# Designing a minibinder against a cyclase

The starting design was an 80-residue helical minibinder, modelled with its third helix lying between the helices and strands of the target, a cyclase. All structures and binding effects described here were computed, not measured.

Target sequence: MHSTLIVARMDPEASLDVARQFAAFDATEMPDRMGTRRRQLFAYRGLYFHLQDFDADNGGELIEEAKSDPRFVRISEDLKPFIQAYDPATWRSPADAMATRFYSWESST

Starting binder: SREESERILRNIAEVSRRVLEAGAEGMSLEEIRRALAEEWPEVSKGGPFSFIAMFFWQRVESIETAEDLVRFLRRVVASQ

Backbone model:
């Protein structure tokens, strides 16, 4: 089980529309195919936080499925008007949107 | 657009291929990740935020061994 945190910008007024896009996507078999186990979206003062828990075992299939599944391509296109790079002037790669995890603790129960 | 999404998918395969050709089998996990970020296409660096590209990167970040990351990159290239 892995977790990632994406940080970007989103107009606070867009949060409901973004949530609807993910709710529709997450109601399909796509999360199971992608290995996504949990998704949480947070908004704070114009920032967008996307916390995702997933199984790494399914990663290779996902890129191939993106080519063949219009739902995967469509959600990516539909989110573009709402989600922007944190700092477009300094954005160089997807790595620039990933938060660094510097501490982790998990209960055994 | 679909055209933009297809370009992003091609760029992902191209950066993966370049890093494999640069000798990723001999690199550490962090070296491979850095190489992928450095090889990211210039044409895409100032582009719109892409969910497809971020999803690829989530997998790069989640893979825990260099061997598995190389295997993943090989699958990405082979899917072209």
């Amino acid at each position: 089980m892995h977790s990632t945190l994406i940080v970007a910008r989103m107009d606070p007024e867009a949060s409901l529309d973004v949530a609807r896009q993910f709710a529709a996507f997450d109601a399909t078999e796509m999360p199971d195919r992608m290995g996504t186990r949990r998704r949480q979206l947070f908004a704070y003062r114009g920032l967008y936080f996307h916390l995702q828990d997933f199984d790494a075992d399914n990663g290779g299939e996902l890129i191939e499925e993106a080519k063949s599944d219009p739902r995967f391509v469509r959600i990516s296109e539909d989110l573009k008007p709402f989600i922007q790079a944190y700092d477009p002037a300094t954005w160089r790669s997807p790595a620039d949107a990933m938060a660094t995890r510097f501490y982790s603790w998990e209960s055994s129960t | 657009s679909r055209e933009e999404s297809e370009r992003i998918l091609r760029n992902i395969a191209e950066v993966s291929r370049r890093v494999l050709e640069a000798g990723a089998e001999g690199m550490s996990l962090e070296e491979i990740r850095r190489a992928l970020a450095e090889e990211w296409p210039e044409v895409s660096k100032g582009g719109p935020f892409s969910f497809i590209a971020m999803f690829f990167w989530q997998r790069v970040e989640s893979i825990e061994t260099a061997e598995d990351l190389v295997r993943f990159l090989r699958r990405v290239v082979a899917s072209q």

Binder Phe51, Ile52 and Phe55 faced the target's helices, while Met54, Trp57 and Gln58 met its strands and Pro94–Met98 segment. Phe49, in the preceding binder loop, lay against target Ile6, Ala8 and Ile83. The binder's first and fourth helices added flanking contacts.

## Round 1: Phe56Met/Glu64Gln

Phe56Met/Glu64Gln was predicted to impair binding. In helix 3, methionine kept the phenylalanine's contact with target Ile63, and the new loop glutamine hydrogen-bonded to target His2. However, binder Met54 lost target Met98 and binder Phe55 lost target Leu62. Looser hydrophobic packing may have outweighed the polar gain.

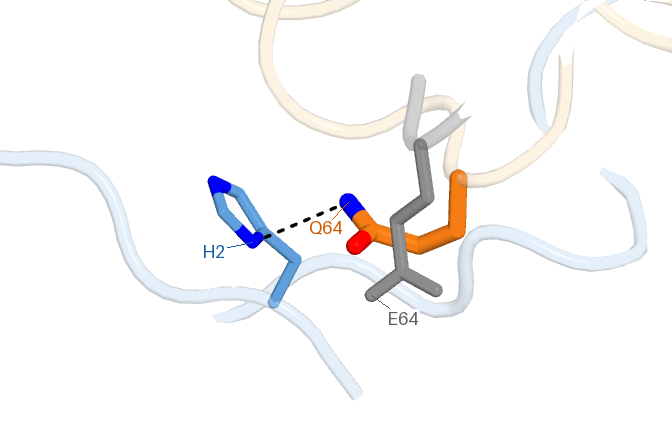
Glu64Gln beside target His2, with the old side chain gray, the new one orange and target residues blue. Only one of the repeated predictions is pictured each time, with dashes for its possible hydrogen bonds; the description keeps to bonds found in a majority of the models.

## Round 2: Trp57Phe/Phe72Leu

Predicted binding was essentially unchanged by Trp57Phe/Phe72Leu. The smaller ring at 57 retained target Pro94 and Ala95 but no longer reached Met98. In helix 4, leucine covered target Gly59 and Gly60 as phenylalanine had. Both sites seemed to tolerate less bulk, but the starting design remained the running best.

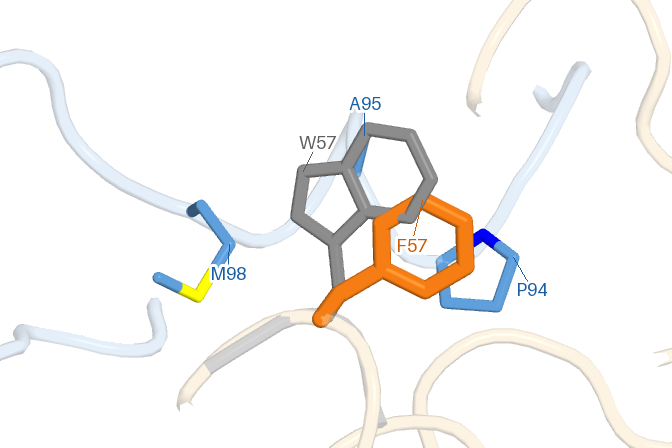
Trp57Phe with target Pro94, Ala95 and Met98.

## Round 3: Ile52Lys

Ile52Lys was predicted to weaken binding. Isoleucine had rested against target Phe72 and Ser76, with a backbone hydrogen bond to the serine. Lysine kept Phe72 and reached target Val73 and the Lys67 backbone, but gave up Ser76. Binder Phe56 and Val76 also lost target Ile63. A long, charged chain probably suited this partly hydrophobic surface less well.

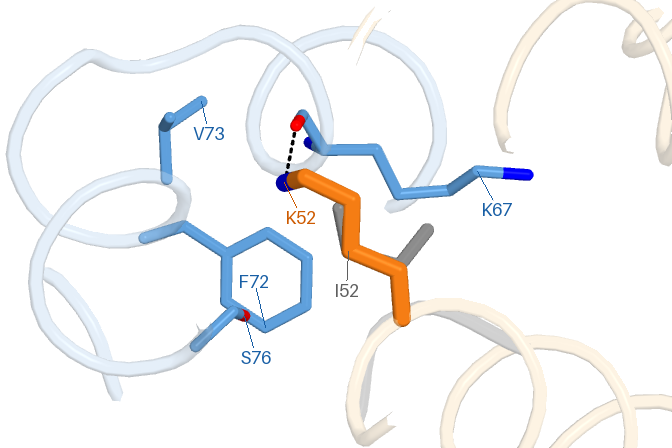
Ile52Lys with target Lys67, Phe72, Val73 and Ser76.

## Round 4: Glu64His/Val76Leu

Glu64His/Val76Leu left predicted binding about level and was not kept. Histidine only grazed target His2, which the glutamate had leaned against. Leucine in helix 4 preserved valine's contact with target Ile63, so its extra carbon found no new partner.

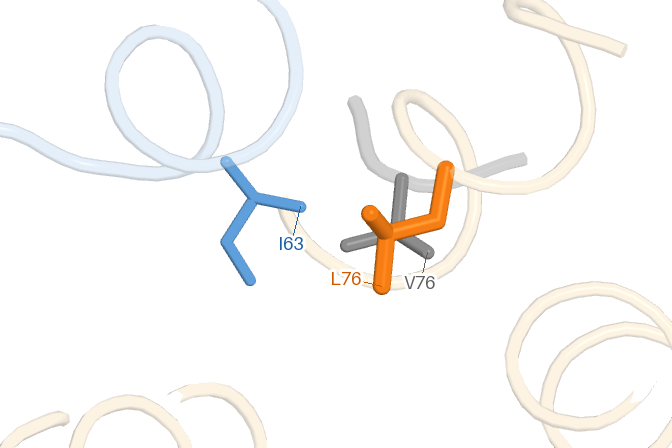
Val76Leu beside target Ile63.

## Round 5: Gln58Asp

Gln58Asp was predicted to impair binding severely. Glutamine had extended from helix 3 to hydrogen-bond with target Thr4 and lie against target Phe54 and Met98. The variant could not be placed reliably, leaving its contacts unknown. Aspartate is shorter and charged, and burying it beside these nonpolar groups would plausibly be costly.

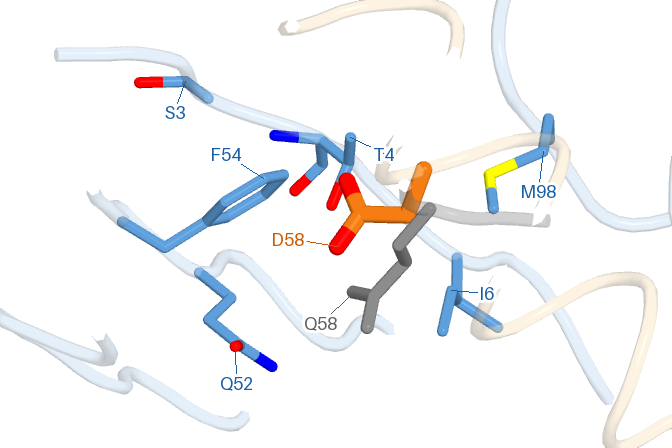
Gln58Asp laid onto the earlier design's pose, with target Thr4, Gln52, Phe54 and Met98.

## Round 6: Phe49Tyr/Arg59Tyr

Phe49Tyr/Arg59Tyr was predicted to improve binding and became the running best. Tyr49 moved from the phenylalanine's site to target Leu79 and Lys80, while binder Pro48 took over target Ala8, Ile83 and Gln84. Tyr59 kept arginine's hydrogen bond to the target Met34 backbone and its contacts with target Phe54 and Gly59, trading Leu62 for Ile63. An uncharged residue may suit that largely nonpolar patch, but neither mutation was tested alone.

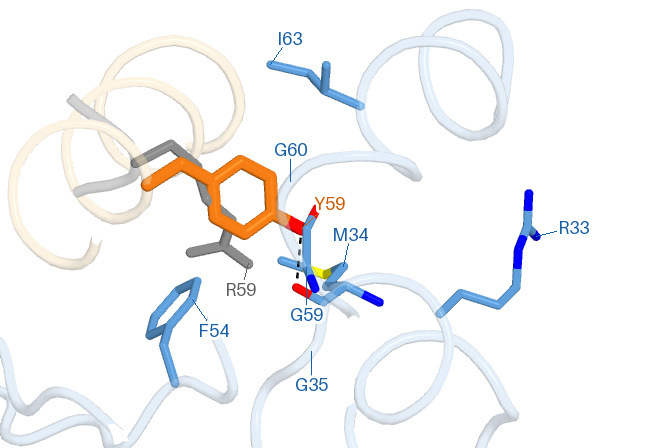
Arg59Tyr with target Met34, Phe54, Gly59 and Ile63.

## Round 7: Pro41Ala

Pro41Ala was predicted to strengthen binding and was carried forward. Proline, in helix 2, had made no consistent target contact, whereas alanine sat against target Arg92. The nearby loop also shifted: the binder Gly47 backbone hydrogen-bonded to target Trp91, and Tyr49 returned to target Ile6 and Ala8 as Pro48 withdrew. Removing proline's backbone constraint may have let this region settle.

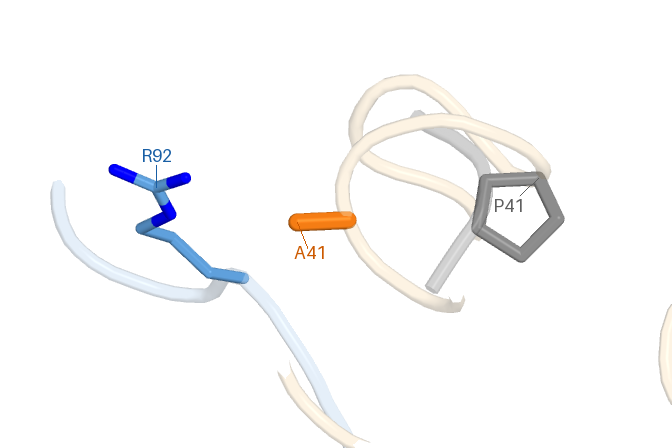
Pro41Ala beside target Arg92, with the old binder laid onto the new pose.

## Round 8: Gly47Asn/Tyr49Ala

A large drop in predicted binding followed Gly47Asn/Tyr49Ala. Asparagine preserved the backbone hydrogen bond to target Trp91. Tyrosine had filled a pocket lined by target Ile6, Ala8, Ile83, Gln84, Ala85, Trp91 and Ala97, of which alanine reached only Trp91. Emptying the pocket was the likeliest cause, although losing glycine's flexibility could have contributed.

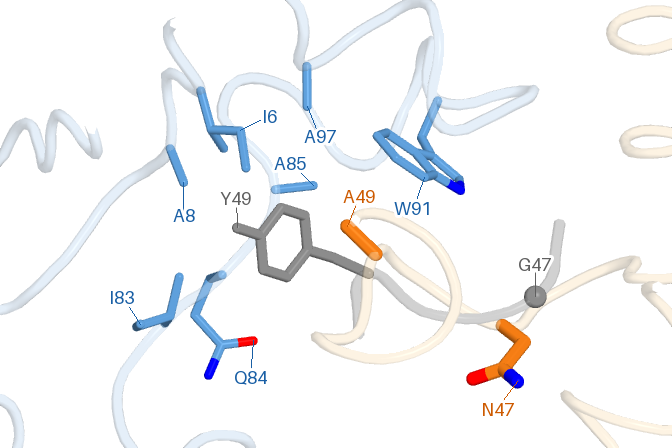
Gly47Asn/Tyr49Ala with target Ile6, Ala8, Ile83, Trp91 and Ala97.

## Round 9: Ser50Asn/Met54Leu

Ser50Asn/Met54Leu was predicted to impair binding. The loop asparagine hydrogen-bonded to target Ser76, which serine had only brushed. Leucine held methionine's contacts with target Ile6 and Pro94 but lost Ala97 and Met98. Methionine's longer, unbranched chain may have fitted this recess better.

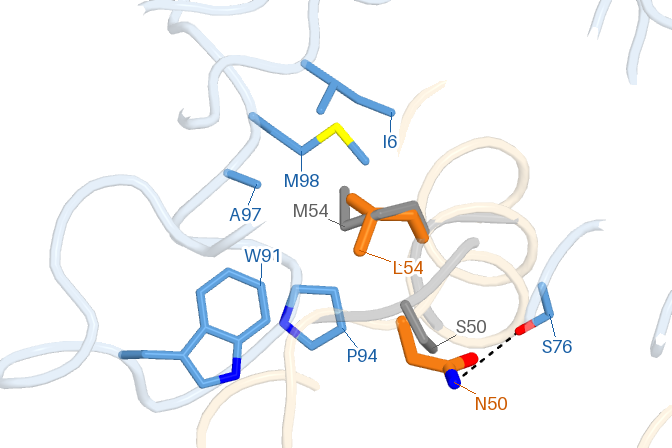
Ser50Asn/Met54Leu with target Ile6, Ser76, Pro94, Ala97 and Met98.

## Round 10: Phe51Ile/Glu61Gln

With Phe51Ile/Glu61Gln, predicted binding fell. Phenylalanine had reached into a pocket formed by target Phe22, Phe25, Met34, Phe72 and Ile75, while also touching Ser76 and Leu79. Isoleucine kept only Ser76 and Leu79. Glutamine at 61 met target Met98 just as glutamate had, which pointed to the lost ring as the probable cause.

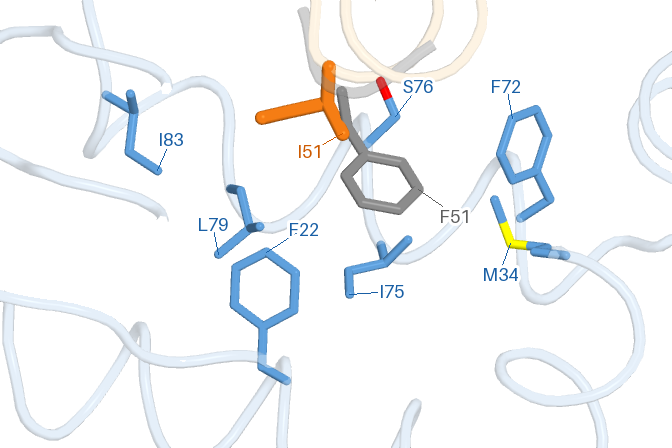
Phe51Ile with target Phe22, Met34, Phe72, Ile75, Ser76 and Leu79.

## Round 11: Tyr59Leu

Tyr59Leu had little effect on predicted binding and was not adopted. Leucine lost the hydrogen bond to the target Met34 backbone and only skimmed target Phe54, Ala56, Gly59 and Leu62, where tyrosine had made firm contact. These losses did not explain the level result, which suggested that the ring and its bond were dispensable.

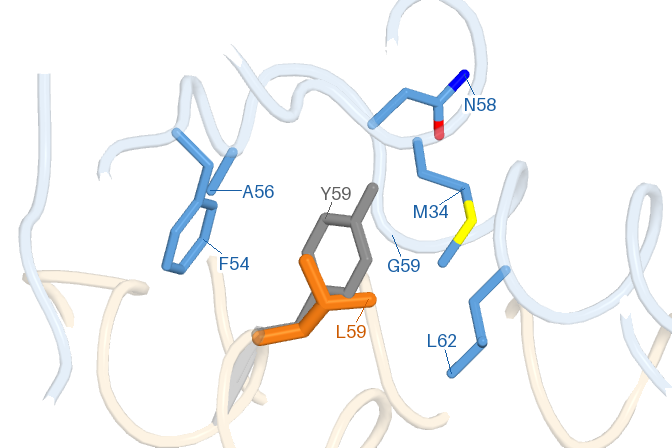
Tyr59Leu with target Met34, Phe54, Ala56, Gly59 and Leu62.

## Round 12: Trp57Gln/Ser79Gly

Trp57Gln/Ser79Gly was predicted to be roughly neutral, so the running best stood. Glutamine covered target Pro94, Ala95 and Met98 as tryptophan had, suggesting that this surface needed no aromatic partner. At the end of helix 4, glycine lost serine's contact with target Glu64 but kept the backbone hydrogen bond to target Lys67.

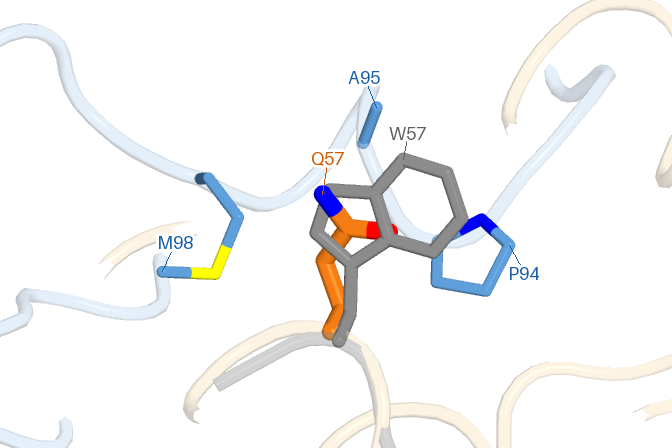
Trp57Gln with target Pro94, Ala95 and Met98.

## Round 13: Pro48Gln

Pro48Gln made no clear difference to predicted binding and was set aside. Proline had only glancing contact with target Trp91, and glutamine was similarly loose against target Trp91 and Lys80. This loop side chain apparently contributed little by now.

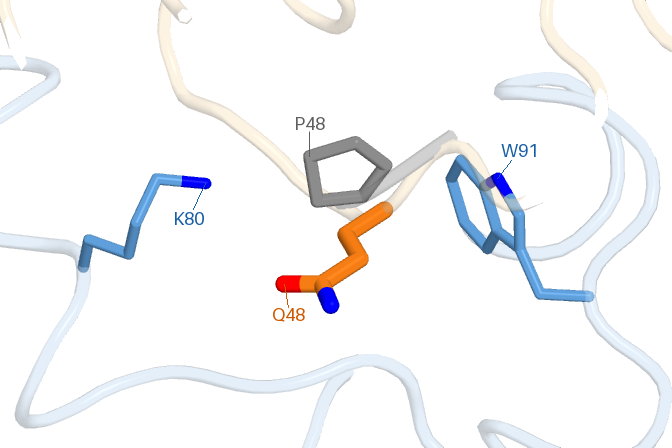
Pro48Gln near target Lys80 and Trp91.

## Round 14: Ser50Thr/Ile52Gln

Ser50Thr/Ile52Gln was predicted to weaken binding. Threonine leaned on target Lys80, whereas serine had lightly touched target Ser76. Glutamine retained isoleucine's contacts with target Phe72 and Ser76, including the backbone hydrogen bond. No lost contact explained the decline, though a polar group beside target Phe72 may have been unfavorable, as with Ile52Lys.

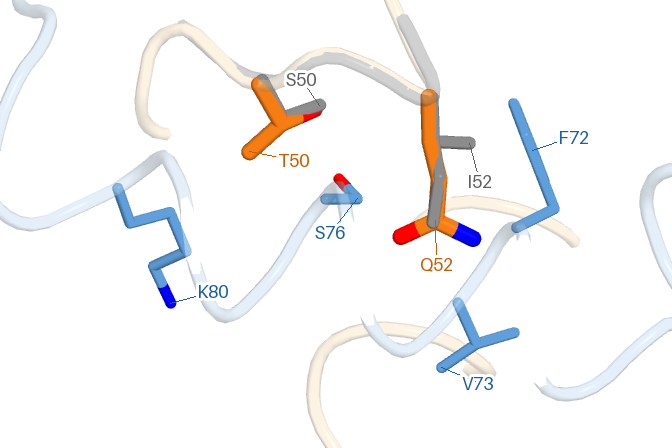
Ser50Thr/Ile52Gln with target Phe72, Val73, Ser76 and Lys80.

## Round 15: Phe51Tyr/Glu61Pro

Phe51Tyr/Glu61Pro was predicted to impair binding sharply. Tyrosine stayed in the phenylalanine's pocket but lost target Phe25 and Met34. Proline loosened glutamate's contact with target Met98, and binder Trp57 lost that residue too. Either a hydroxyl buried in a nonpolar pocket or a proline distorting helix 3 could have been responsible.

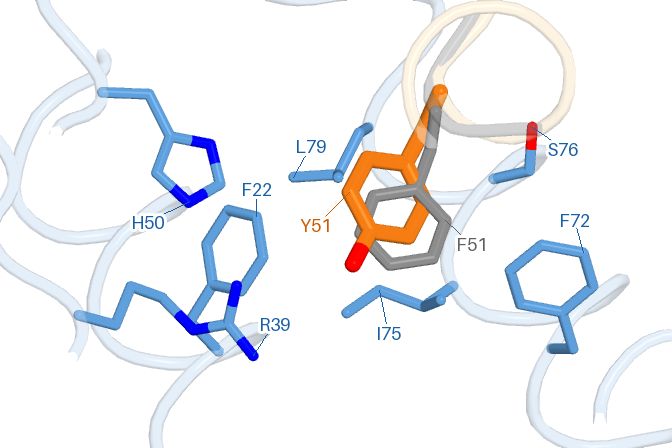
Phe51Tyr with target Phe22, Phe72, Ile75, Ser76 and Leu79.

## Round 16: Ile8Glu/Pro48Gly

Ile8Glu/Pro48Gly was predicted to improve binding and was kept. Isoleucine in helix 1 had no lasting target contact, while glutamate formed a salt bridge with target Lys80. Glycine, like proline, only grazed target Trp91. Elsewhere, binder Ala41 gained a backbone-to-backbone hydrogen bond with target Arg92, and binder Arg75 paired with target Glu64. Charge complementarity and a freer loop may both have helped.

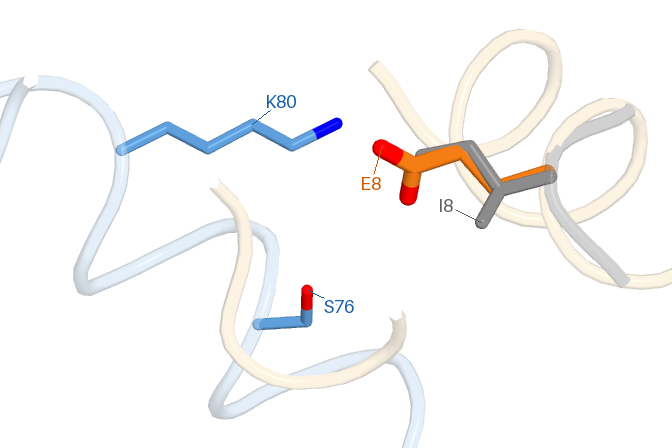
Ile8Glu with target Ser76 and Lys80.

## Final design: Ile8Glu/Pro41Ala/Pro48Gly/Phe49Tyr/Arg59Tyr

The round 16 design was the best overall, with a confidently modelled interface and predicted binding far better than at the start.

Final binder: SREESERELRNIAEVSRRVLEAGAEGMSLEEIRRALAEEWAEVSKGGGYSFIAMFFWQYVESIETAEDLVRFLRRVVASQ

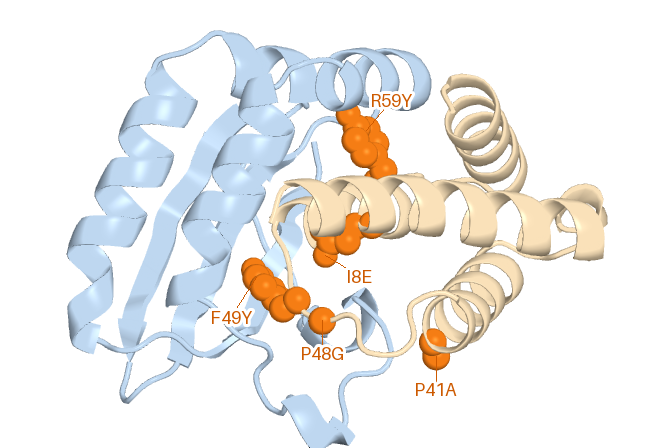
The final complex, with the target pale blue, the binder pale orange and side chains that differ from the start as orange spheres.

## What the target wants

The predictions favored a hydrophobic core on binder helix 3 and its preceding loop: an aromatic ring at 49 in the target's Ile6/Ile83 pocket, phenylalanine at 51 among its helical aromatics, isoleucine at 52 and methionine at 54. Phe55 also lay in this core but was never varied. Glutamine at 58 was strongly preferred to aspartate.

Around the core, the predictions favored alanine over proline at 41, and a design pairing glycine at 48 with an acid at 8 facing target Lys80. Position 57 was tolerant, and 59 accepted tyrosine or leucine.

Changes to avoid, on predictions that often involved paired mutations, were smaller side chains at 49 or 51, polar ones at 52, aspartate at 58, and tyrosine at 51 combined with proline at 61. Variants that gained a hydrogen bond while giving up core packing were predicted to bind less well.